# Shaping a minibinder against a bacterial chemotaxis protein

The target was a bacterial chemotaxis protein, or possibly a single domain of one.

Target sequence: MDLHQAVEKHAEWKVKFRSAISKKETMDALTIAKDNCCELGKWLHGDAKSRYGSLPSYAECLLKHATFHAEAGKVAHAINAKNFDQAEAMLGGGTSYYQASSAVGVAIGHLRKEIGA

The starting binder, a helical miniprotein of 80 residues: QSDEELYDRVGDREEDVLLTMWGWFQEAEERGAVTAEDERRFVELLRRFRRVARNPNASPAARERAKRRLFDLVARRMRQ

The site was largely helical and drew on two stretches of the target, Asp2 to Arg18 and Gly93 to Lys113. It combined small, uncharged residues such as Val7, Ala11 and Gly105 with charged ones such as Glu8, Lys14, Arg18 and Arg112. Binder helix 2 spanned both stretches, while helix 3 lay along the first.

All structures and outcomes here were computed, and none was tested experimentally. Each mutant was built from the best design so far, called the reference, and compared with it.

## Helix 2 and its neighbors

The first mutant combined E14I, E29I and F42D. In the binder, Glu14 had rested against target His4, Glu29 had formed a salt bridge with target Lys14, and Phe42 had grazed target Ala11. The prediction was that this variant would lose much of its affinity. It could not be placed reliably on the target. Losing the salt bridge may have hurt, as may putting a charge where an aromatic ring could have supported the binder's fold.

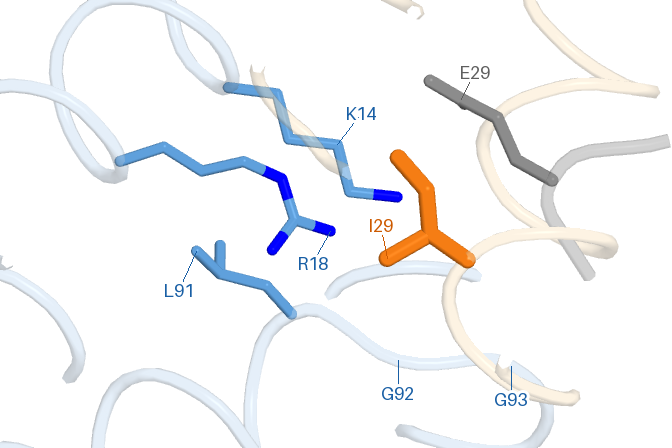
E29I overlaid on the earlier pose near target Lys14 and Arg18, with the old side chain gray, the new one orange and target residues blue. Each close-up shows one of several predicted models, with close polar atoms joined by dashes; a bond that most other predictions lack is treated as absent in the text.

Next came D12S, E15L and E30A. Binder Asp12 had no lasting target contact, Glu15 hydrogen-bonded to target His4 and paired with target Arg112, and Glu30 lay against target Gly93 and Tyr98. The swaps appeared to leave predicted affinity far higher, and this mutant became the reference. Leu15 nestled against target Leu3, His4 and Arg112, Ala30 kept the Tyr98 contact, and Ser12 remained unengaged. Leucine probably suited the nonpolar parts of its neighbors, although no swap was tested alone.

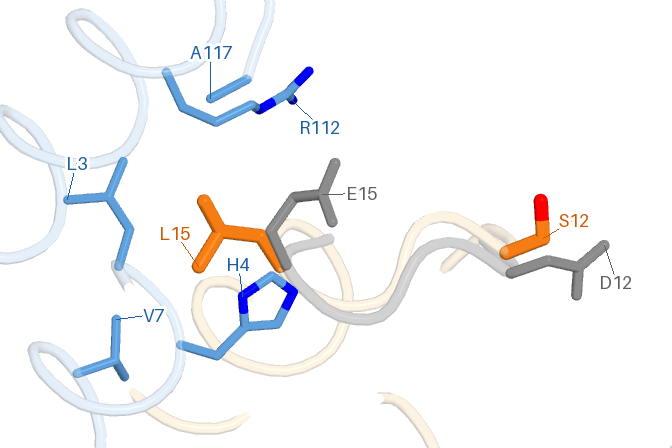
E15L and D12S, with target Leu3, His4, Val7 and Arg112.

E14L and R63K replaced binder Glu14, which now only brushed target His4, and Arg63, which sat on helix 4 without a target partner. Predicted binding went up against the reference, and both swaps were kept. Leu14 made fuller contact with target His4, binder Leu46 regained a contact with target Glu8, and Lys63 stayed unengaged. Better coverage of the histidine ring was a plausible explanation.

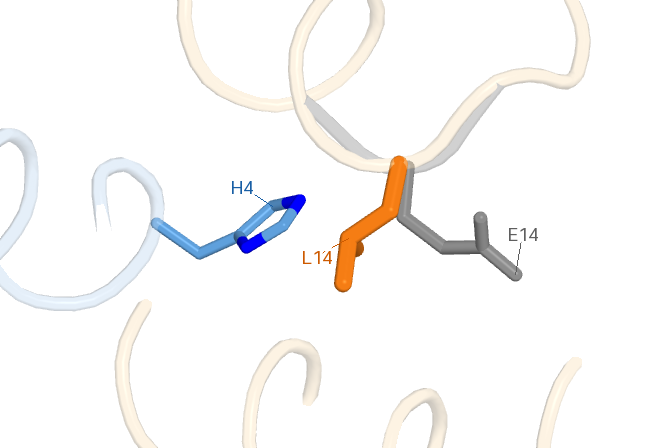
E14L beside target His4.

Q26L, E39F and R40P spanned both contact helices. Binder Gln26 had hydrogen-bonded to target Ser101, Glu39 had touched target Lys14 and paired with target Arg18, and Arg40 had leaned on target Val15. Modeling suggested that the binder lost a great deal of affinity. Leu26 met target Tyr98 and Ser101, Phe39 met target Lys14, and Pro40 stayed on target Val15, but the hydrogen bond and salt bridge were gone. Proline may also have distorted helix 3.

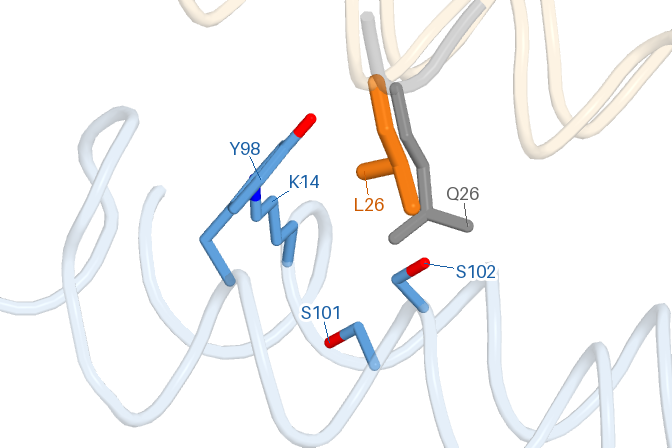
Q26L among target Lys14, Tyr98, Ser101 and Ser102.

## Around target His4 and Val7

L19F and R50Y introduced aromatic rings. Binder Leu19 had fitted against target Val7 and Gly105, while Arg50 had touched target His4 and Gln5 and formed salt bridges with target Asp2 and Glu8. Relative to the reference, the computed outcome was a large loss of binding. No dependable binding geometry emerged. Phenylalanine may have been too bulky, and tyrosine could not supply arginine's charge.

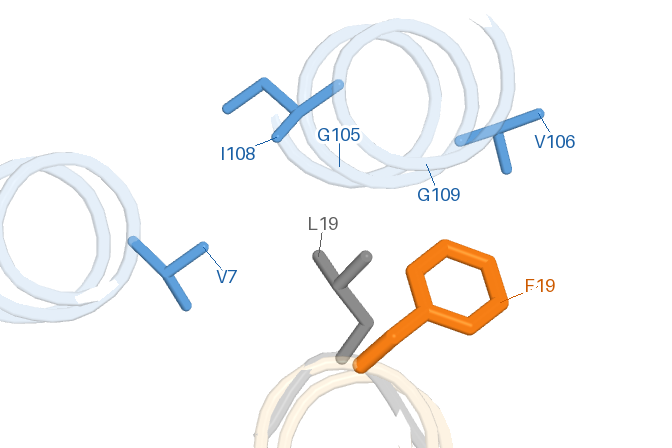
L19F overlaid on the earlier pose, near target Val7, Gly105 and Ile108.

The next mutant carried R13N, L18M and V34A. Binder Arg13 had sat near the like charge of target Arg112, Leu18 had touched target His4, and Val34 lay in a loop without steady target contact. This variant was predicted to gain affinity, and it became the reference. Met18 reached target Val7 as well as His4, and Asn13 only skimmed target Arg112, though binder Trp22 lost touch with target Val104. Reduced repulsion and methionine's flexible reach could both have contributed.

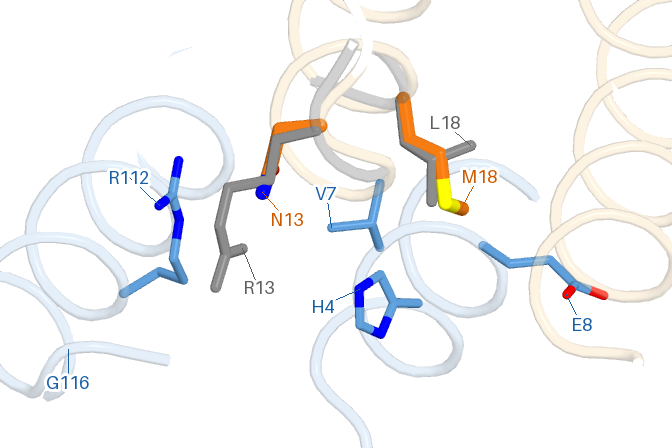
L18M and R13N, with target His4, Val7 and Arg112.

L15K and R50M altered binder Leu15, which lay against target Leu3, His4 and Arg112, and Arg50, which paired with target Glu8. The swaps seemed to leave modeled affinity far lower. The binder's placement became uncertain. Lysine presumably brought an unwelcome positive charge toward target Arg112, while methionine removed a useful one near target Glu8.

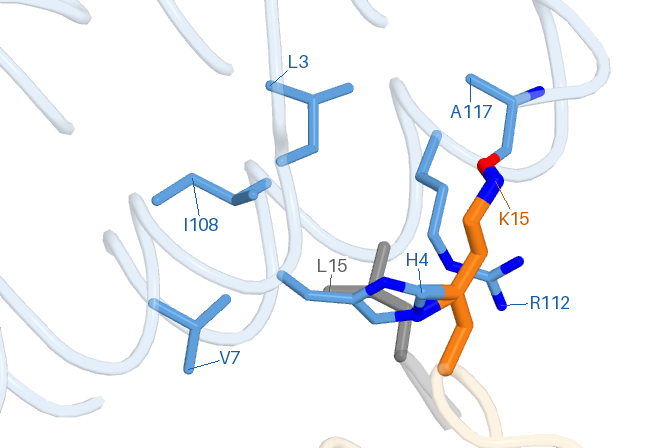
L15K near target Leu3, His4 and Arg112.

## The central face and its polar rim

D16Y, Q26N and V43H followed. Binder Asp16 had paired with target Arg112, Gln26 had hydrogen-bonded to target Ser101, and Val43 had rested on target Glu12 and Val15. Computed binding fell sharply against the reference. Tyr16 found no steady partner, Asn26 hydrogen-bonded to target Lys14 instead, and His43 bonded to the backbone of target Ala11. Binder Leu15 and Trp22 lost target Leu3 and Gly105, respectively, suggesting that the new bonds came at the expense of fit.

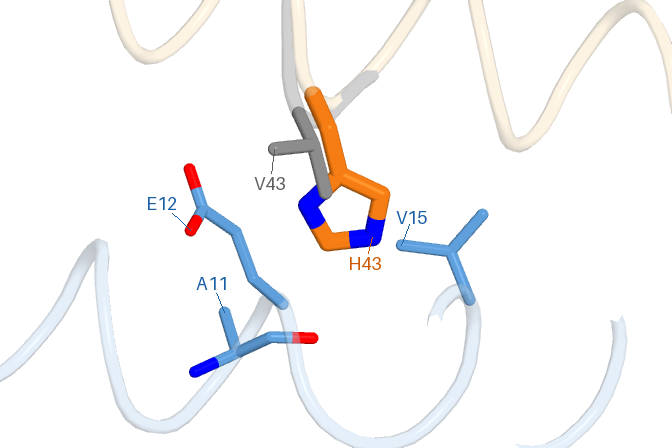
V43H beside target Ala11, Glu12 and Val15.

L15E, L19A and E29D all lay on binder helix 2. Leu15 had contacted target Leu3, His4 and Arg112, Leu19 had covered target Val7 and Gly105, and Glu29 had paired with target Lys14. Modeling indicated a severe loss of affinity. The complex was too uncertain for contacts to be read, but giving up two leucines probably removed important hydrophobic surface.

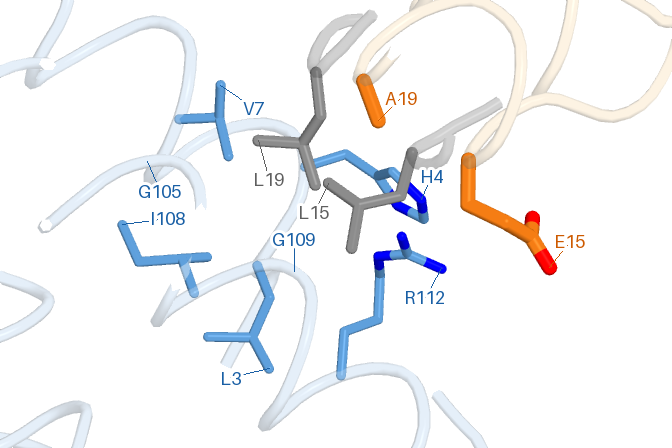
L15E and L19A, with target Leu3, Val7, Gly105 and Arg112.

L19A was then paired with W22V. Both original binder residues had covered target Val7 and Gly105, and Trp22 had also reached target His10 and Ala11. The predicted result, compared with the reference, was a heavy loss of binding. Ala19 made no lasting contact, and Val22 scarcely reached target Val7 and Ala11. Small target residues leave space for a partner to fill, and these side chains were apparently too short to fill it.

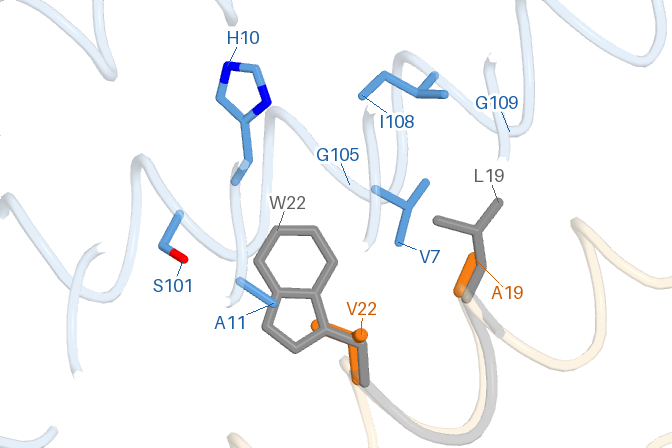
W22V and L19A facing target Val7, His10, Ala11 and Gly105.

Another mutant joined M18I, L19A and E39A. Binder Met18 had touched target His4 and Val7, Leu19 had touched target Val7 and Gly105, and Glu39 had paired with target Arg18. The variant was expected to bind far more weakly. Ile18 kept only the Val7 contact, while Ala19 and Ala39 merely grazed target Gly105 and Val15, respectively. Binder Leu15 and Trp22 picked up contacts, which seemingly could not offset the thinner packing and missing salt bridge.

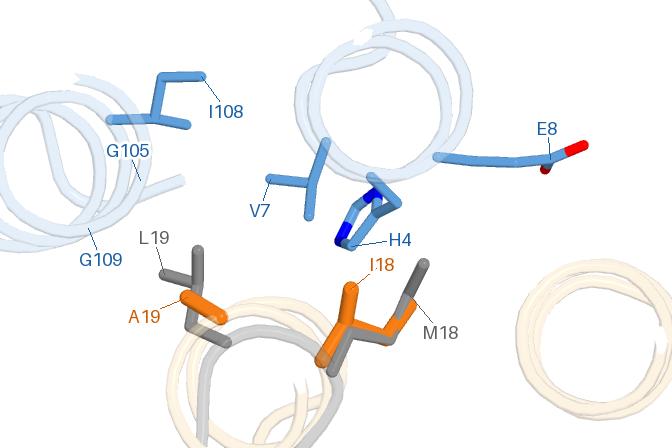
M18I and L19A, with target His4, Val7 and Gly105.

D16S and E29D changed the binder's salt-bridge partners for target Arg112 and Lys14, respectively. They appeared to leave predicted affinity about where it was, and the reference was retained. Ser16 had no steady contact, whereas Asp29 still paired with target Lys14. The bridge from binder position 16 thus looked dispensable, and either acid seemed adequate at 29. This also pointed to the leucine swaps as the likelier problem in the earlier E29D mutant.

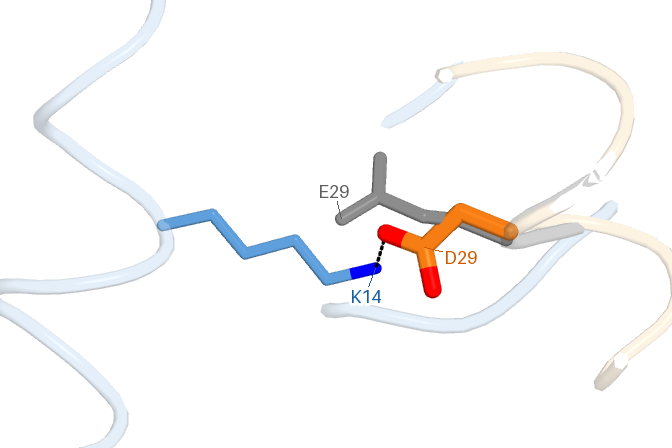
E29D beside target Lys14.

N13E, L14E and W22I came next. Binder Asn13 had skimmed target Arg112, Leu14 had rested on target His4, and Trp22 had spanned target Val7, His10, Ala11 and Gly105. Modeled binding was down from the reference. Glu13 gained a salt bridge with target Arg112, but Glu14 hardly met target His4 and Ile22 only brushed target Val7 and Ala11. The lost packing probably outweighed the new charge pair.

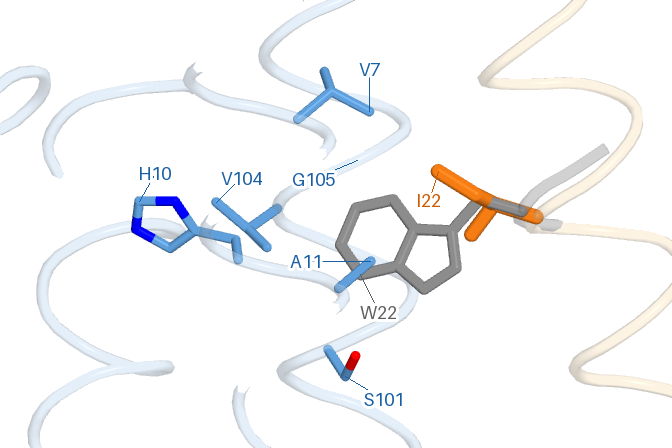
W22I facing target Val7, His10, Ala11 and Gly105.

## Helix 3 and the ends of helix 2

M18R, A36P and L46F were made together. Binder Met18 had covered target His4 and Val7, Ala36 had lightly touched target Arg18, and Leu46 had lain against target Glu8. Modeling suggested that affinity dropped steeply. No trustworthy arrangement of the complex was found. A charge beside target Val7, a proline in helix 3 and crowding by phenylalanine were all possible causes.

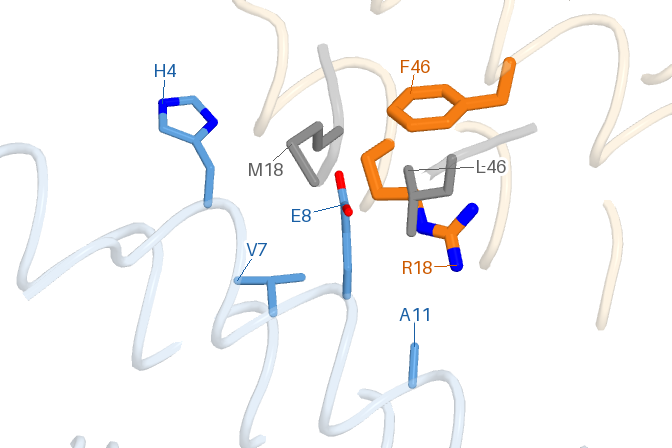
M18R and L46F, with target His4, Val7, Glu8 and Ala11.

A30I, E39M and L46Y replaced binder Ala30, which touched target Tyr98, Glu39, which paired with target Arg18, and Leu46, which met target Glu8. Against the reference, the computed binding outcome was a large loss. With the binder's position unresolved, contacts offered no explanation. Extra bulk at positions 30 and 46 may have compounded the removal of the acid.

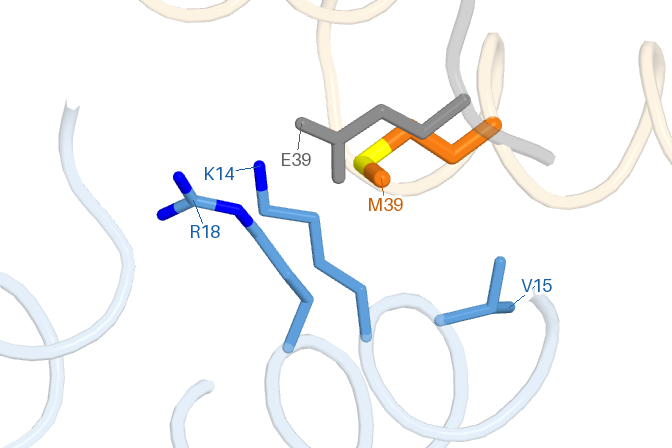
E39M near target Lys14, Val15 and Arg18.

L15S and A30V lay at opposite ends of binder helix 2, where Leu15 had met target Leu3, His4 and Arg112 and Ala30 had met target Tyr98. This variant was predicted to lose much of its affinity. Ser15 hydrogen-bonded to target His4 and Arg112 but no longer reached Leu3, and Val30 stayed on target Tyr98. Binder Asp16 lost its salt bridge and Gln26 its hydrogen bond. Polar bonds were probably a poor substitute for leucine's packing, though valine may also have nudged the helix.

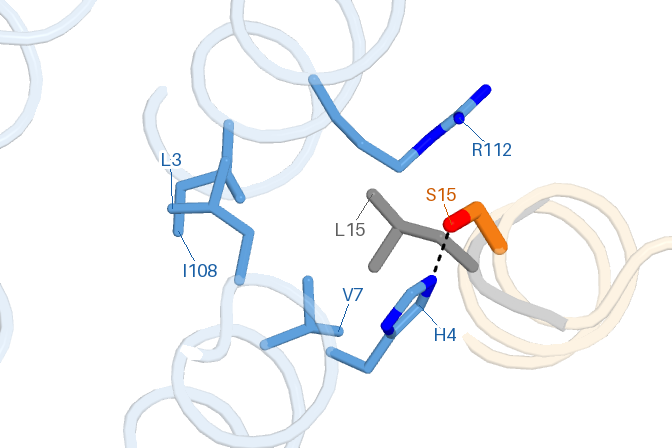
L15S among target Leu3, His4 and Arg112.

E29K and E39M removed the binder glutamates that paired with target Lys14 and Arg18, respectively. The swaps seemed to leave computed affinity much lower. No reliable docking remained. The likely reason was electrostatic, since this basic patch of the target had lost its acidic partners and was offered a lysine instead.

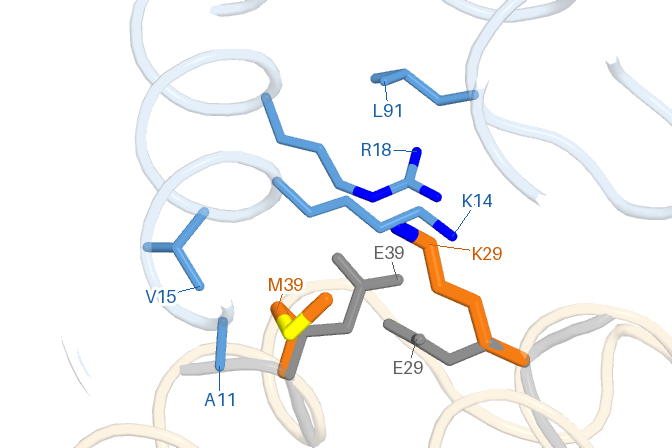
E39M and E29K overlaid on the earlier pose, near target Lys14, Val15 and Arg18.

E39I, F42Y and R50A all fell on binder helix 3. Glu39 had paired with target Arg18, Phe42 had grazed target Ala11, and Arg50 had paired with target Glu8. Predicted binding was far below that of the reference. Ile39 and Ala50 still touched those partners but could form no salt bridges, and Tyr42 had no steady contact. Mere contact with these charged residues seemed insufficient, although the tyrosine's effect could not be separated.

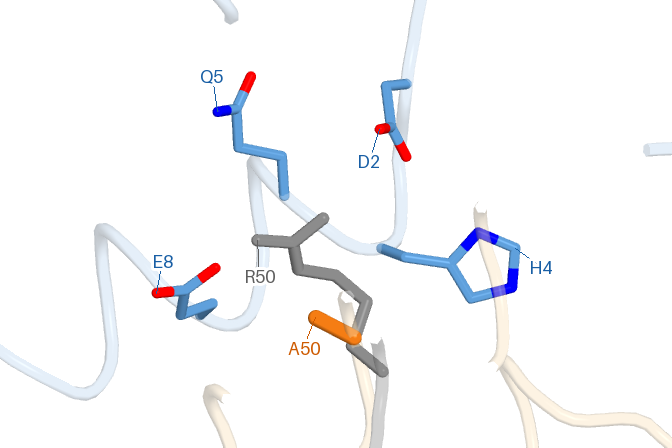
R50A near target Asp2, His4, Gln5 and Glu8.

## The interface as a whole

The best design carried D12S, R13N, E14L, E15L, L18M, E30A, V34A and R63K, and was predicted to bind far better than the starting design.

Final sequence: QSDEELYDRVGSNLLDVMLTMWGWFQEAEARGAATAEDERRFVELLRRFRRVARNPNASPAAKERAKRRLFDLVARRMRQ

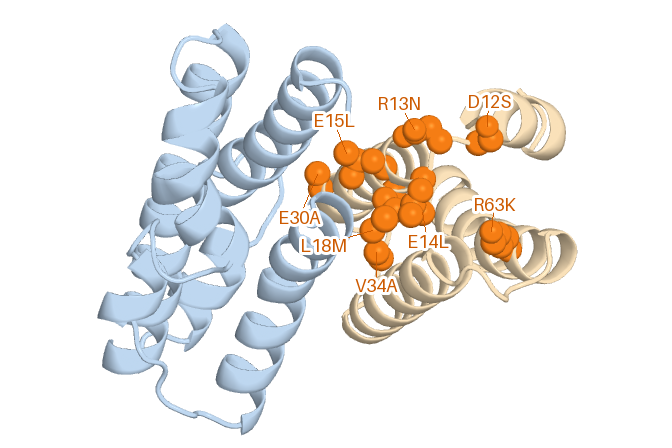
The final complex, with the target pale blue, the binder pale orange and side chains that differ from the start as orange spheres.

Because swaps always came in groups, the preferences of individual positions remained inferences. The predictions favored a hydrophobic stripe on binder helix 2: Leu14, Leu15 and Met18 around target His4, followed by Leu19 and the broad ring of Trp22 over target Val7 and Gly105. Farther along, they favored Gln26 for its hydrogen bond to target Ser101 and a small Ala30 beside target Tyr98. On helix 3, the moderately sized, nonpolar Val43 and Leu46 were retained.

Around this stripe, the predictions favored complementary charge, with acids at binder positions 29 and 39 facing target Lys14 and Arg18, and binder Arg50 facing target Glu8. The salt bridge from binder Asp16 appeared optional. They disfavored mutants that shrank binder Leu19 or Trp22, made position 15 polar, put aromatic rings at 19 or 46, introduced proline into helix 3, stripped the charge from 39 or 50, or set a positive charge against target Lys14 or Arg112.